# Mutating a minibinder against a RelE/ParE family toxin

The binder covers a largely helical surface of its target, a RelE/ParE family toxin from a type II toxin-antitoxin system. Near the toxin's C-terminus, exposed phenylalanine and leucine side chains form a hydrophobic patch with a charged rim. Beside it lie an arginine-bearing loop and a helix from near the N-terminus.

Target sequence: MAGKRRHYILTETAEGDFRAAWQWSLSRWGKALTKQYFTDLHKCAESIAQNHNHCASIESIVDTVELSIYPIREHYLVYVPTSNGCIAIVALIRQTRDVPAVLDANGFLIQRQLKEIFEKLERGAIPNLKK

Starting binder sequence: SVLKERVEFIREAGYDEIAKEFLRIVKEEKVGHEDYSLAFIEALRRHGISFEEFKKMYYAKLQ

Predicted structure:
Amino acid sequence: MAGKRRHYILTETAEGDFRAAWQWSLSRWGKALTKQYFTDLHKCAESIAQNHNHCASIESIVDTVELSIYPIREHYLVYVPTSNGCIAIVALIRQTRDVPAVLDANGFLIQRQLKEIFEKLERGAIPNLKK
Amino acid sequence: SVLKERVEFIREAGYDEIAKEFLRIVKEEKVGHEDYSLAFIEALRRHGISFEEFKKMYYAKLQ
């Protein structure tokens, strides 16, 4: 089965967040519910990217980067729009965390990783992303 | 890795001993990925450095 192009991409930090959320969910609910949890996360990300108004009212600013935050299950998805009409997911943060503090402390990583993604987008070097 | 990249950030700001403290906290307390930011703030606190002071030094080095 050929994979469909996605309308979102994860930064390296977000990839780590997803892996950590998997382990957390696995230890809490077991494999079956964890698979459903992650199906819901990926569907949410795709829905935001394809059908969401990226001018949403919920914002956080980290080093002049405006971040959008969307609650899903037990987490917040944190993302920014990309130049090709998709989104970059920069974090997945448990709702029990102090989200502004986490984002502030990770701001330098977020900014650096987004710069790398934007550079790759300019070169067309992200092949699984919708153009 | 995010861990390695954060250590690089701390060292770029000129805080090698704080980078070592951060790694010590992560190892000894078995800190997972989602709590690296908290461990970083704690390493700063142990060395008497606020996060705001760290940011000032980091921006100064970007010049």
């Amino acid at each position: 089965m050929a994979g469909k192009r996605r309308h979102y991409i994860l930064t390296e930090t977000a990839e780590g967040d997803f892996r950590a959320a998997w382990q957390w969910s696995l230890s809490r609910w077991g494999k079956a519910l964890t698979k459903q949890y992650f199906t819901d996360l990926h569907k949410c990300a795709e829905s935001i990217a394809q059908n969401h108004n990226h001018c949403a009212s919920i914002e956080s600013i980290v080093d002049t980067v405006e971040l959008s935050i969307y609650p899903i299950r037990e987490h917040y998805l944190v993302y920014v729009p990309t130049s090709n009409g998709c989104i970059a997911i920069v974090a997945l943060i448990r709702q029990t965390r102090d989200v502004p503090a986490v984002l502030d402390a990770n701001g330098f990583l977020i900014q650096r990783q987004l710069k790398e993604i934007f550079e790759k987008l300019e070169r067309g070097a992200i092949p699984n992303l919708k153009k | 890795s995010v861990l390695k990249e954060r250590v690089e950030f701390i060292r770029e700001a000129g805080y090698d001993e704080i980078a070592k403290e951060f790694l010590r906290i992560v190892k000894e307390e078995k800190v997972g990925h989602e709590d690296y930011s908290l461990a970083f703030i704690e390493a700063l606190r142990r060395h008497g450095i606020s996060f705001e002071e760290f940011k000032k030094m980091y921006y100064a080095k970007l010049q």

At the start, binder F9 in helix 1 and F51, F54, Y58 and Y59 in helix 4 gather around target F108. In a binder loop, H33 rests against target T13, G16 and D17, while E34 and D35 form salt bridges with target R97.

All structures and binding effects described here are computed, not measured. Each trial mutates the baseline, the best design so far, and is compared with it.

## Trial 1: R6K + F51W + Y58L

R6K + F51W + Y58L is predicted to impair binding severely. In the baseline, binder R6 hydrogen-bonds to target N106 and the A105 backbone, F51 lies against target D104, A105 and F108, and Y58 contacts target F108 and R112. The variant cannot be placed reliably on the target. Enlarging one ring while removing another may spoil the fit around F108. The starting design remains the baseline.

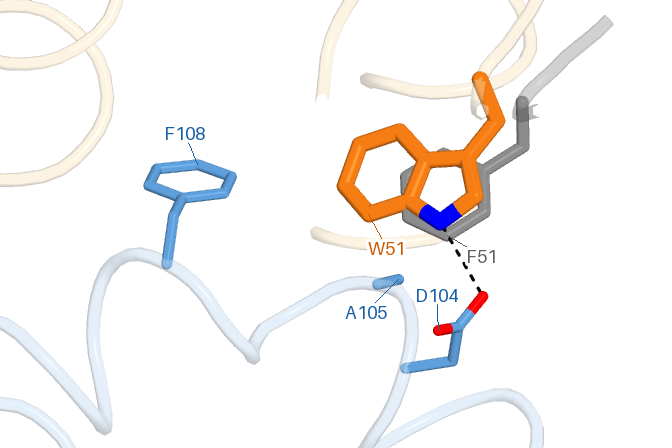
F51W beside target D104, A105 and F108, with the old side chain gray, the new one orange and target residues blue. Here and below, any dashes link polar atoms that lie close in one sampled model; the text goes by what most predictions agree on, which may be fewer bonds.

## Trial 2: R6F + F9I + S37D

The predicted effect of R6F + F9I + S37D is strongly positive, and this variant becomes the baseline. Binder position 6 trades its hydrogen bonds for hydrophobic contact with target L109, while I9 keeps the contacts that F9 makes with target F108, L109 and R112. In helix 3, a serine that only grazes the target gives way to an aspartate that pairs with target R97.

Elsewhere, binder V2 reaches target L109, binder E8 pairs with target R112, and binder E34 exchanges its salt bridge to R97 for a backbone hydrogen bond. Better coverage of the hydrophobic patch and the new charge pairs may both help, but no mutation can be credited alone.

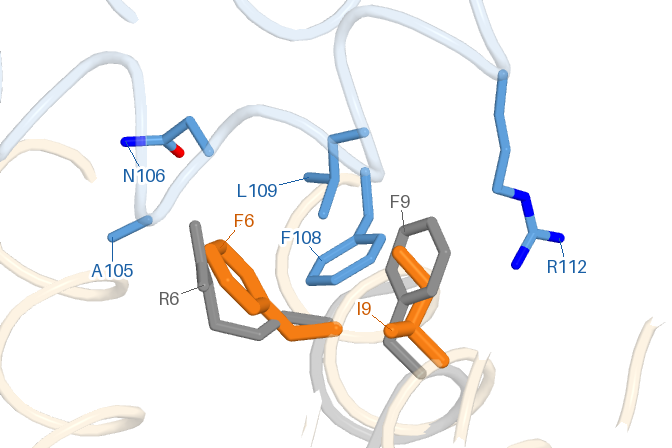
F9I and R6F with target A105, N106, F108, L109 and R112.

## Trial 3: F6Y + K55Y + Y58Q

F6Y + K55Y + Y58Q has a negative predicted effect and is not kept. In the baseline, binder F6 contacts target L109, and K55 and Y58 flank target F108. The variant sits differently: Y6 meets target W22 and L26, Y55 lies among target Y8, F18, F38 and H42, and Q58 has no lasting partner. These new contacts come at the price of the original ones.

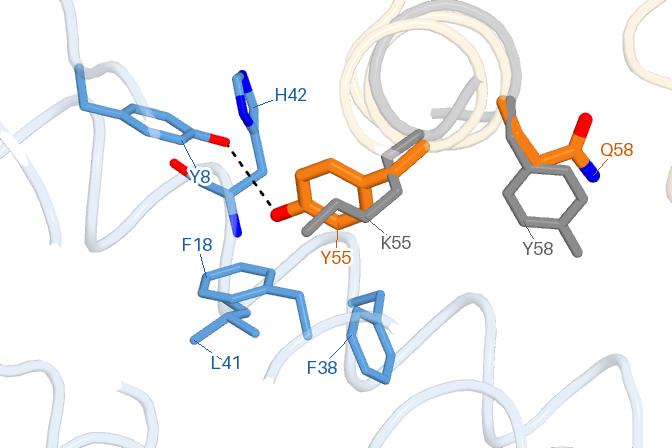
K55Y and Y58Q near target Y8, F18, F38 and H42, with the old binder laid onto the new pose.

## Trial 4: F6W + D37N + L38Q

With F6W + D37N + L38Q, the predicted effect is strongly negative. Binder N37 lacks the charge that pairs D37 with target R97, and W6 puts a larger ring where F6 meets target L109. Binder L38 has only a glancing contact with R97 to lose. No dependable complex emerges, so lost charge and crowding are only possible explanations.

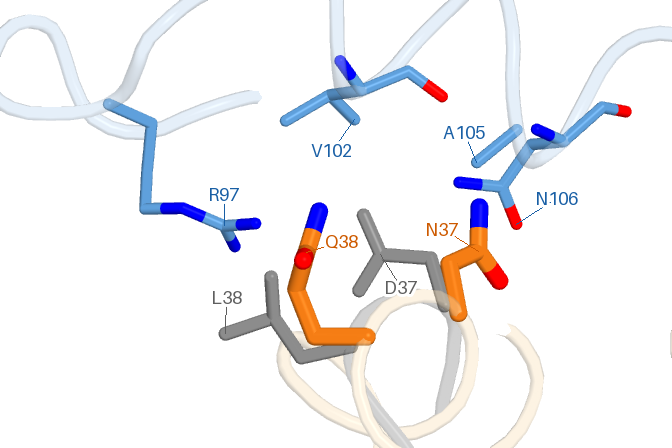
D37N and L38Q laid onto the earlier pose, near target R97, V102, A105 and N106.

## Trial 5: I9D + E34M + D37F

I9D + E34M + D37F is predicted to impair binding greatly. Binder I9 sits against target F108 and L109, where burying a carboxylate should be costly. The other mutations remove acidic side chains near target R97, including the salt bridge from binder D37. The chemistry looks less suitable in both areas, although the variant's position is too uncertain to confirm this.

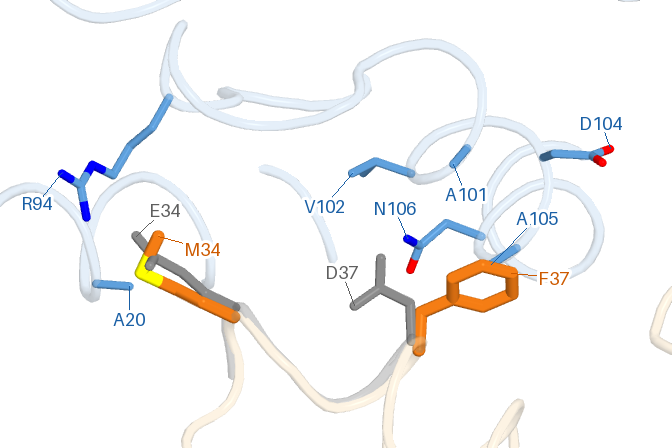
E34M and D37F laid onto the earlier pose, near target A20, R94, V102 and A105.

## Trial 6: E5D + D37Y + F54Y

For E5D + D37Y + F54Y, the predicted effect is large and negative. Shortening binder E5 removes its contact with target L109 and its hydrogen bond to Q113, yet leaves a negative charge near target E12. Binder Y37 lies against target A101, V102 and A105 instead of pairing with R97, and Y54 keeps its contact with target F108. Binder E34 regains its salt bridge to R97, but V2 loses L109. A looser hold by helix 1 may be part of the cost.

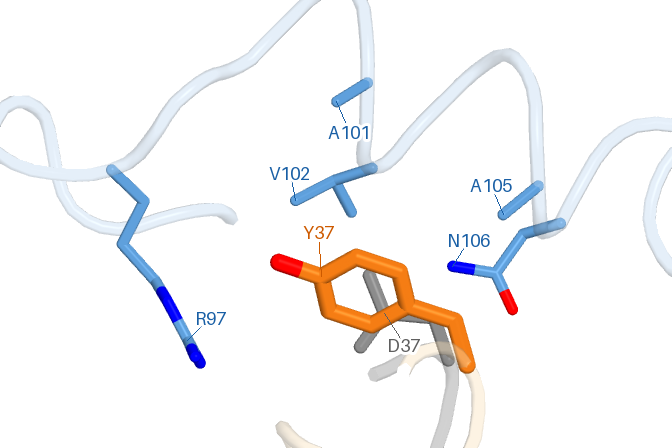
D37Y with target R97, A101, V102, A105 and N106.

## Trial 7: E8W + I41L + Y58W

E8W + I41L + Y58W is predicted to impair binding sharply. Binder W8 cannot reproduce the salt bridge from E8 to target R112, and W58 adds bulk where Y58 meets target F108. Binder I41, in helix 3, only brushes target A105. The variant has no reliable placement, so its contacts cannot identify the damaging change.

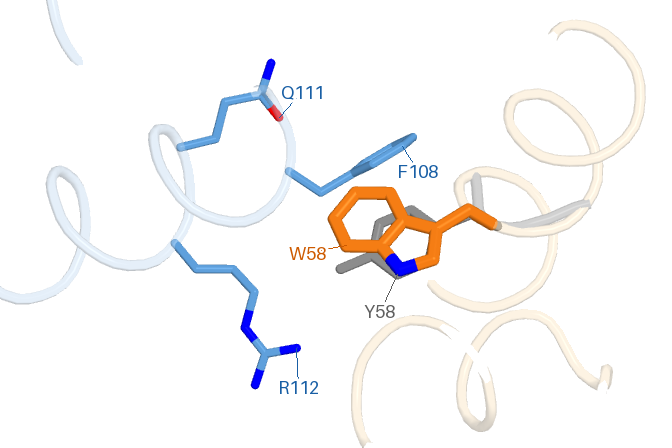
Y58W laid onto the earlier pose, beside target F108, Q111 and R112.

## Trial 8: F6Y + I9F + D37Y

The combination F6Y + I9F + D37Y has a strongly negative predicted effect. It enlarges both binder side chains at positions 6 and 9, over target L109, and removes the charge that pairs with target R97. No clear binding arrangement results. The starting design accommodates F9, so any difficulty with that ring probably depends on its neighbors.

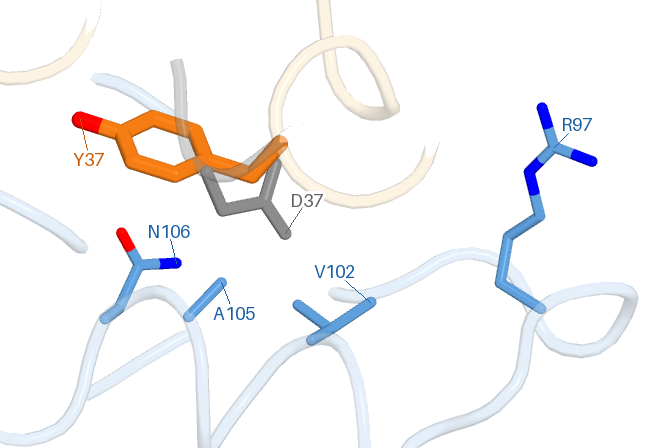
D37Y near target R97, V102, A105 and N106.

## Trial 9: F6Y + H33T

F6Y + H33T is predicted to impair binding severely. Binder H33 lies across target T13, G16 and D17, hydrogen-bonding to the backbone there and to the D17 side chain. Glycine leaves room for a flat ring to approach the helix, and short, branched threonine is unlikely to do the same job. The variant's placement is unresolved, however, and the added hydroxyl at binder position 6 may also contribute.

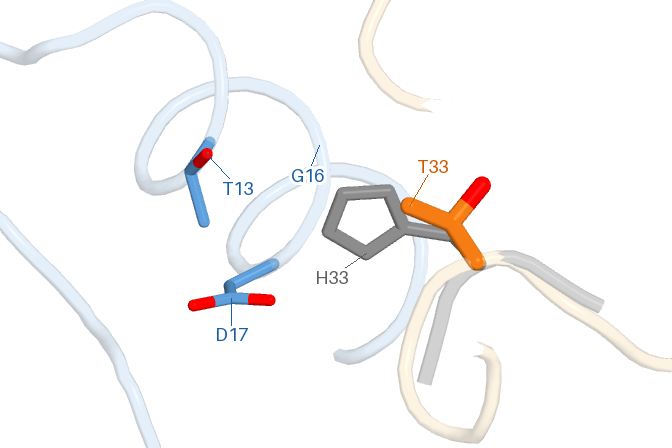
H33T with target T13, G16 and D17.

## Trial 10: E5D + H33E + Y59F

The predicted effect of E5D + H33E + Y59F is strongly negative. Binder E33 still touches target G16 and gains a salt bridge to R19, but loses the histidine's hydrogen bonds. Binder D5 keeps target L109 without reaching Q113, and F59 stays against target F108. The new salt bridge, and a hydrogen bond from binder D37 to target N106, apparently fail to repay these losses.

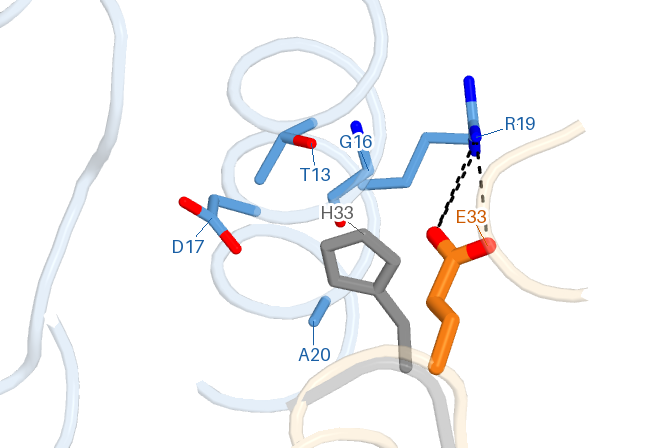
H33E with target T13, G16, D17, R19 and A20.

## Trial 11: D35F + L38K

D35F + L38K is predicted to improve binding, and both mutations join the baseline. In the binder loop, F35 rests against target R97, replacing the salt bridge made by D35. An aromatic ring can lie favorably along an arginine, and exposed salt bridges are often worth little, which may explain the gain. Binder K38 brings a positive charge near that same arginine, so its contacts suggest no benefit of its own.

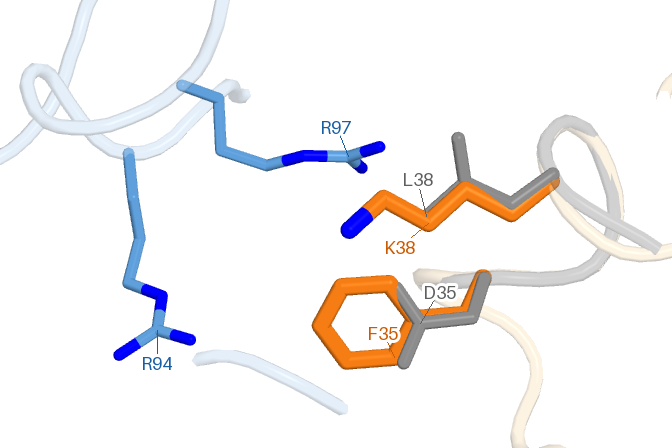
D35F and L38K with target R94 and R97.

## Trial 12: V7A + I10L + A13L

V7A + I10L + A13L has a positive predicted effect and is carried forward. None of these helix 1 positions holds a persistent target contact, before or after. Around them, binder F6 gains target F108, and binder D37 gains contact with target A105 and a hydrogen bond to N106. Binder E5 escapes the like charge of target E12, while binder S1 and V2 lose contacts with target E12 and L109, respectively. The mutations may act indirectly, by adjusting how the binder's helices settle together.

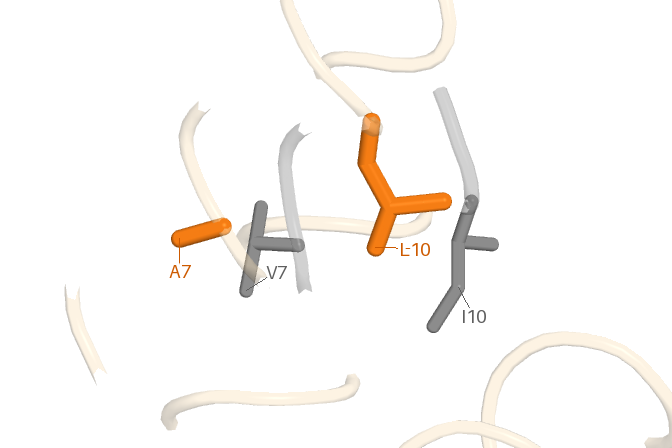
V7A and I10L, with no target residue close enough to be drawn.

## Trial 13: E5Y + F6Y + H33E

E5Y + F6Y + H33E is predicted to impair binding greatly. Binder Y5 spreads over target E12, R112, Q113 and E116, turning a charge repulsion with E116 into a hydrogen bond, though the bond to Q113 disappears. Binder Y6 retains target F108 and L109. Binder E33 pairs with target R19 but gives up all of the histidine's contacts, and D37 loses target N106. With helix 1 still well engaged, the loss of H33 is a plausible cause.

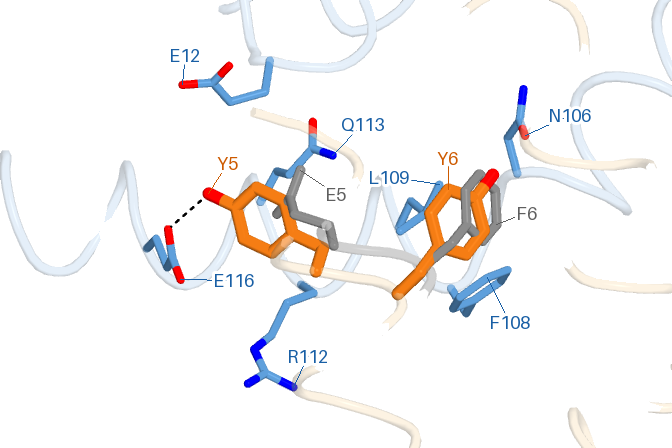
E5Y and F6Y with target E12, F108, L109, R112, Q113 and E116.

## Trial 14: E8Q + L62F

The predicted effect of E8Q + L62F is roughly neutral, so the baseline stands. Binder E8 by now only skims target R112, and Q8 has no regular partner. In helix 4, position 62 exchanges a faint contact with target Q111 for faint ones with R112 and K115. Both positions seem too peripheral for these changes to matter much.

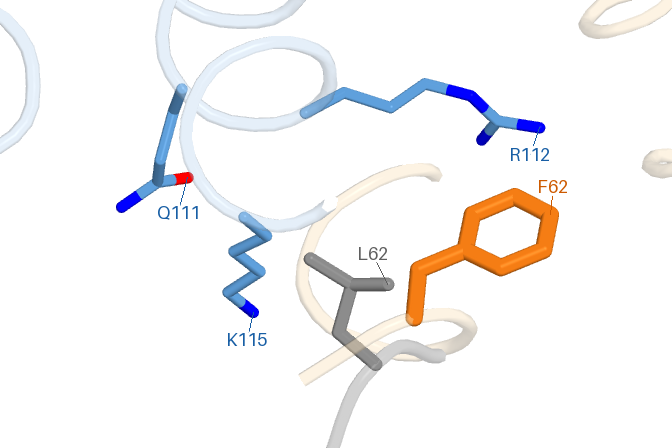
L62F near target Q111, R112 and K115.

## Trial 15: I9T + F51W

For I9T + F51W, the predicted effect is strongly negative. Binder I9 contacts target F108 and R112, and F51 contacts target A105 and F108. Threonine makes one wall around F108 smaller and more polar, while tryptophan enlarges another. Either could disturb the fit, but there is no trustworthy model of the complex to decide between them.

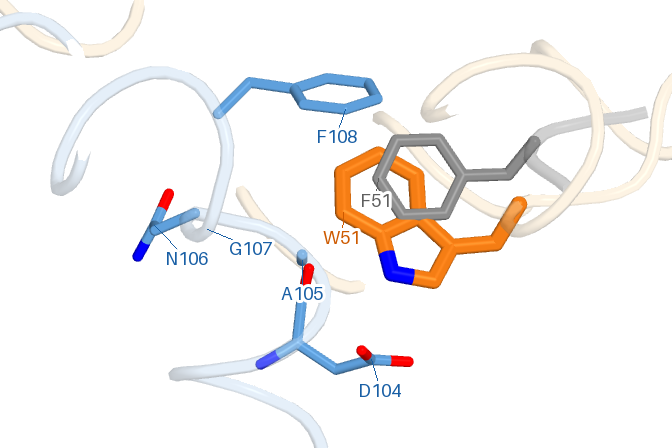
F51W beside target D104, A105, N106, G107 and F108.

## Trial 16: F6W + H33N + K55Y

F6W + H33N + K55Y is predicted to impair binding by a wide margin. The binder relocates: W6 leaves target F108 and L109 for W22, Q23 and L26, and N33 only grazes target Q23 and S27. The salt bridges from binder K55 to target D63 and D104 give way to Y55 contacts with target F18 and F38. Trial 3 also combines K55Y with a move to this surface, suggesting that the tyrosine may encourage it.

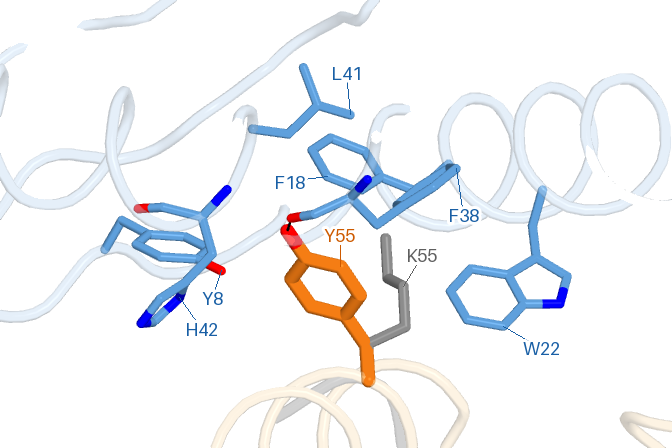
K55Y near target Y8, F18, W22 and F38, with the old binder laid onto the new pose.

## Trial 17: I9F + H33D + E34Q

I9F + H33D + E34Q has a large negative predicted effect. In the baseline arrangement, binder D33 would put a negative charge beside target D17, and F9 would add bulk at target F108. Binder Q34 could in principle keep the backbone hydrogen bond to target R97. These remain inferences, since the variant finds no well-defined position.

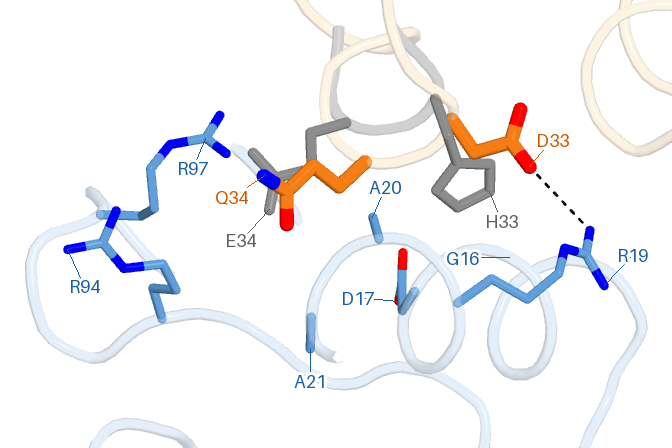
H33D and E34Q with target G16, D17, R19, R94 and R97.

## The final design: R6F + V7A + F9I + I10L + A13L + D35F + S37D + L38K

The best design comes from trial 12 and includes the mutations of trials 2 and 11. Together they are predicted to improve binding greatly over the start, and the interface is modelled with confidence.

Final binder sequence: SVLKEFAEILRELGYDEIAKEFLRIVKEEKVGHEFYDKAFIEALRRHGISFEEFKKMYYAKLQ

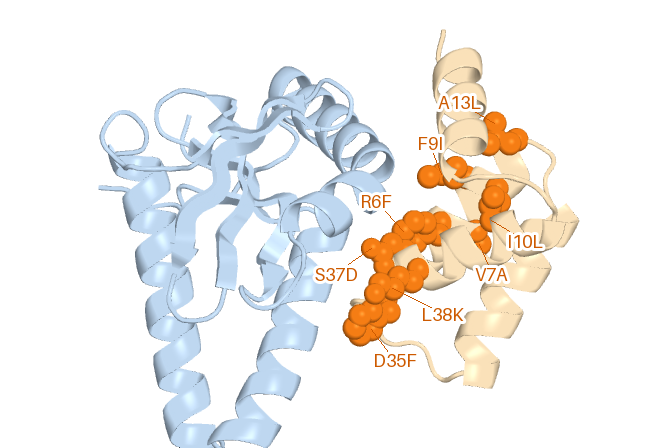
The whole final complex, with the target pale blue, the binder pale orange and side chains that differ from the start as orange spheres.

## What this target wants from a binder

The predictions favor a hydrophobic enclosure for target F108, built from binder F6, I9, F40, F51, F54, Y58 and Y59, with F6 also covering target L109. Variants with tyrosine or tryptophan at position 6, a polar residue at 9, or tryptophan at 51 or 58 all fare worse, though always alongside other mutations.

They also favor histidine at binder position 33, against target T13, G16 and D17. Every variant that replaces it is predicted to bind far less well, even when it gains a salt bridge.

Around the rim, the favored design keeps polar side chains that reach their partners: binder E5 to target Q113, binder E12 to target R112, binder D37 to target N106, and binder K55 to target D63 and D104. Shortening E5 or placing a ring at 37 or 55 appears only in losing combinations and is best avoided. Finally, the predictions favor the combined nonpolar changes at binder positions 7, 10 and 13, which shows that residues outside the interface deserve attention too.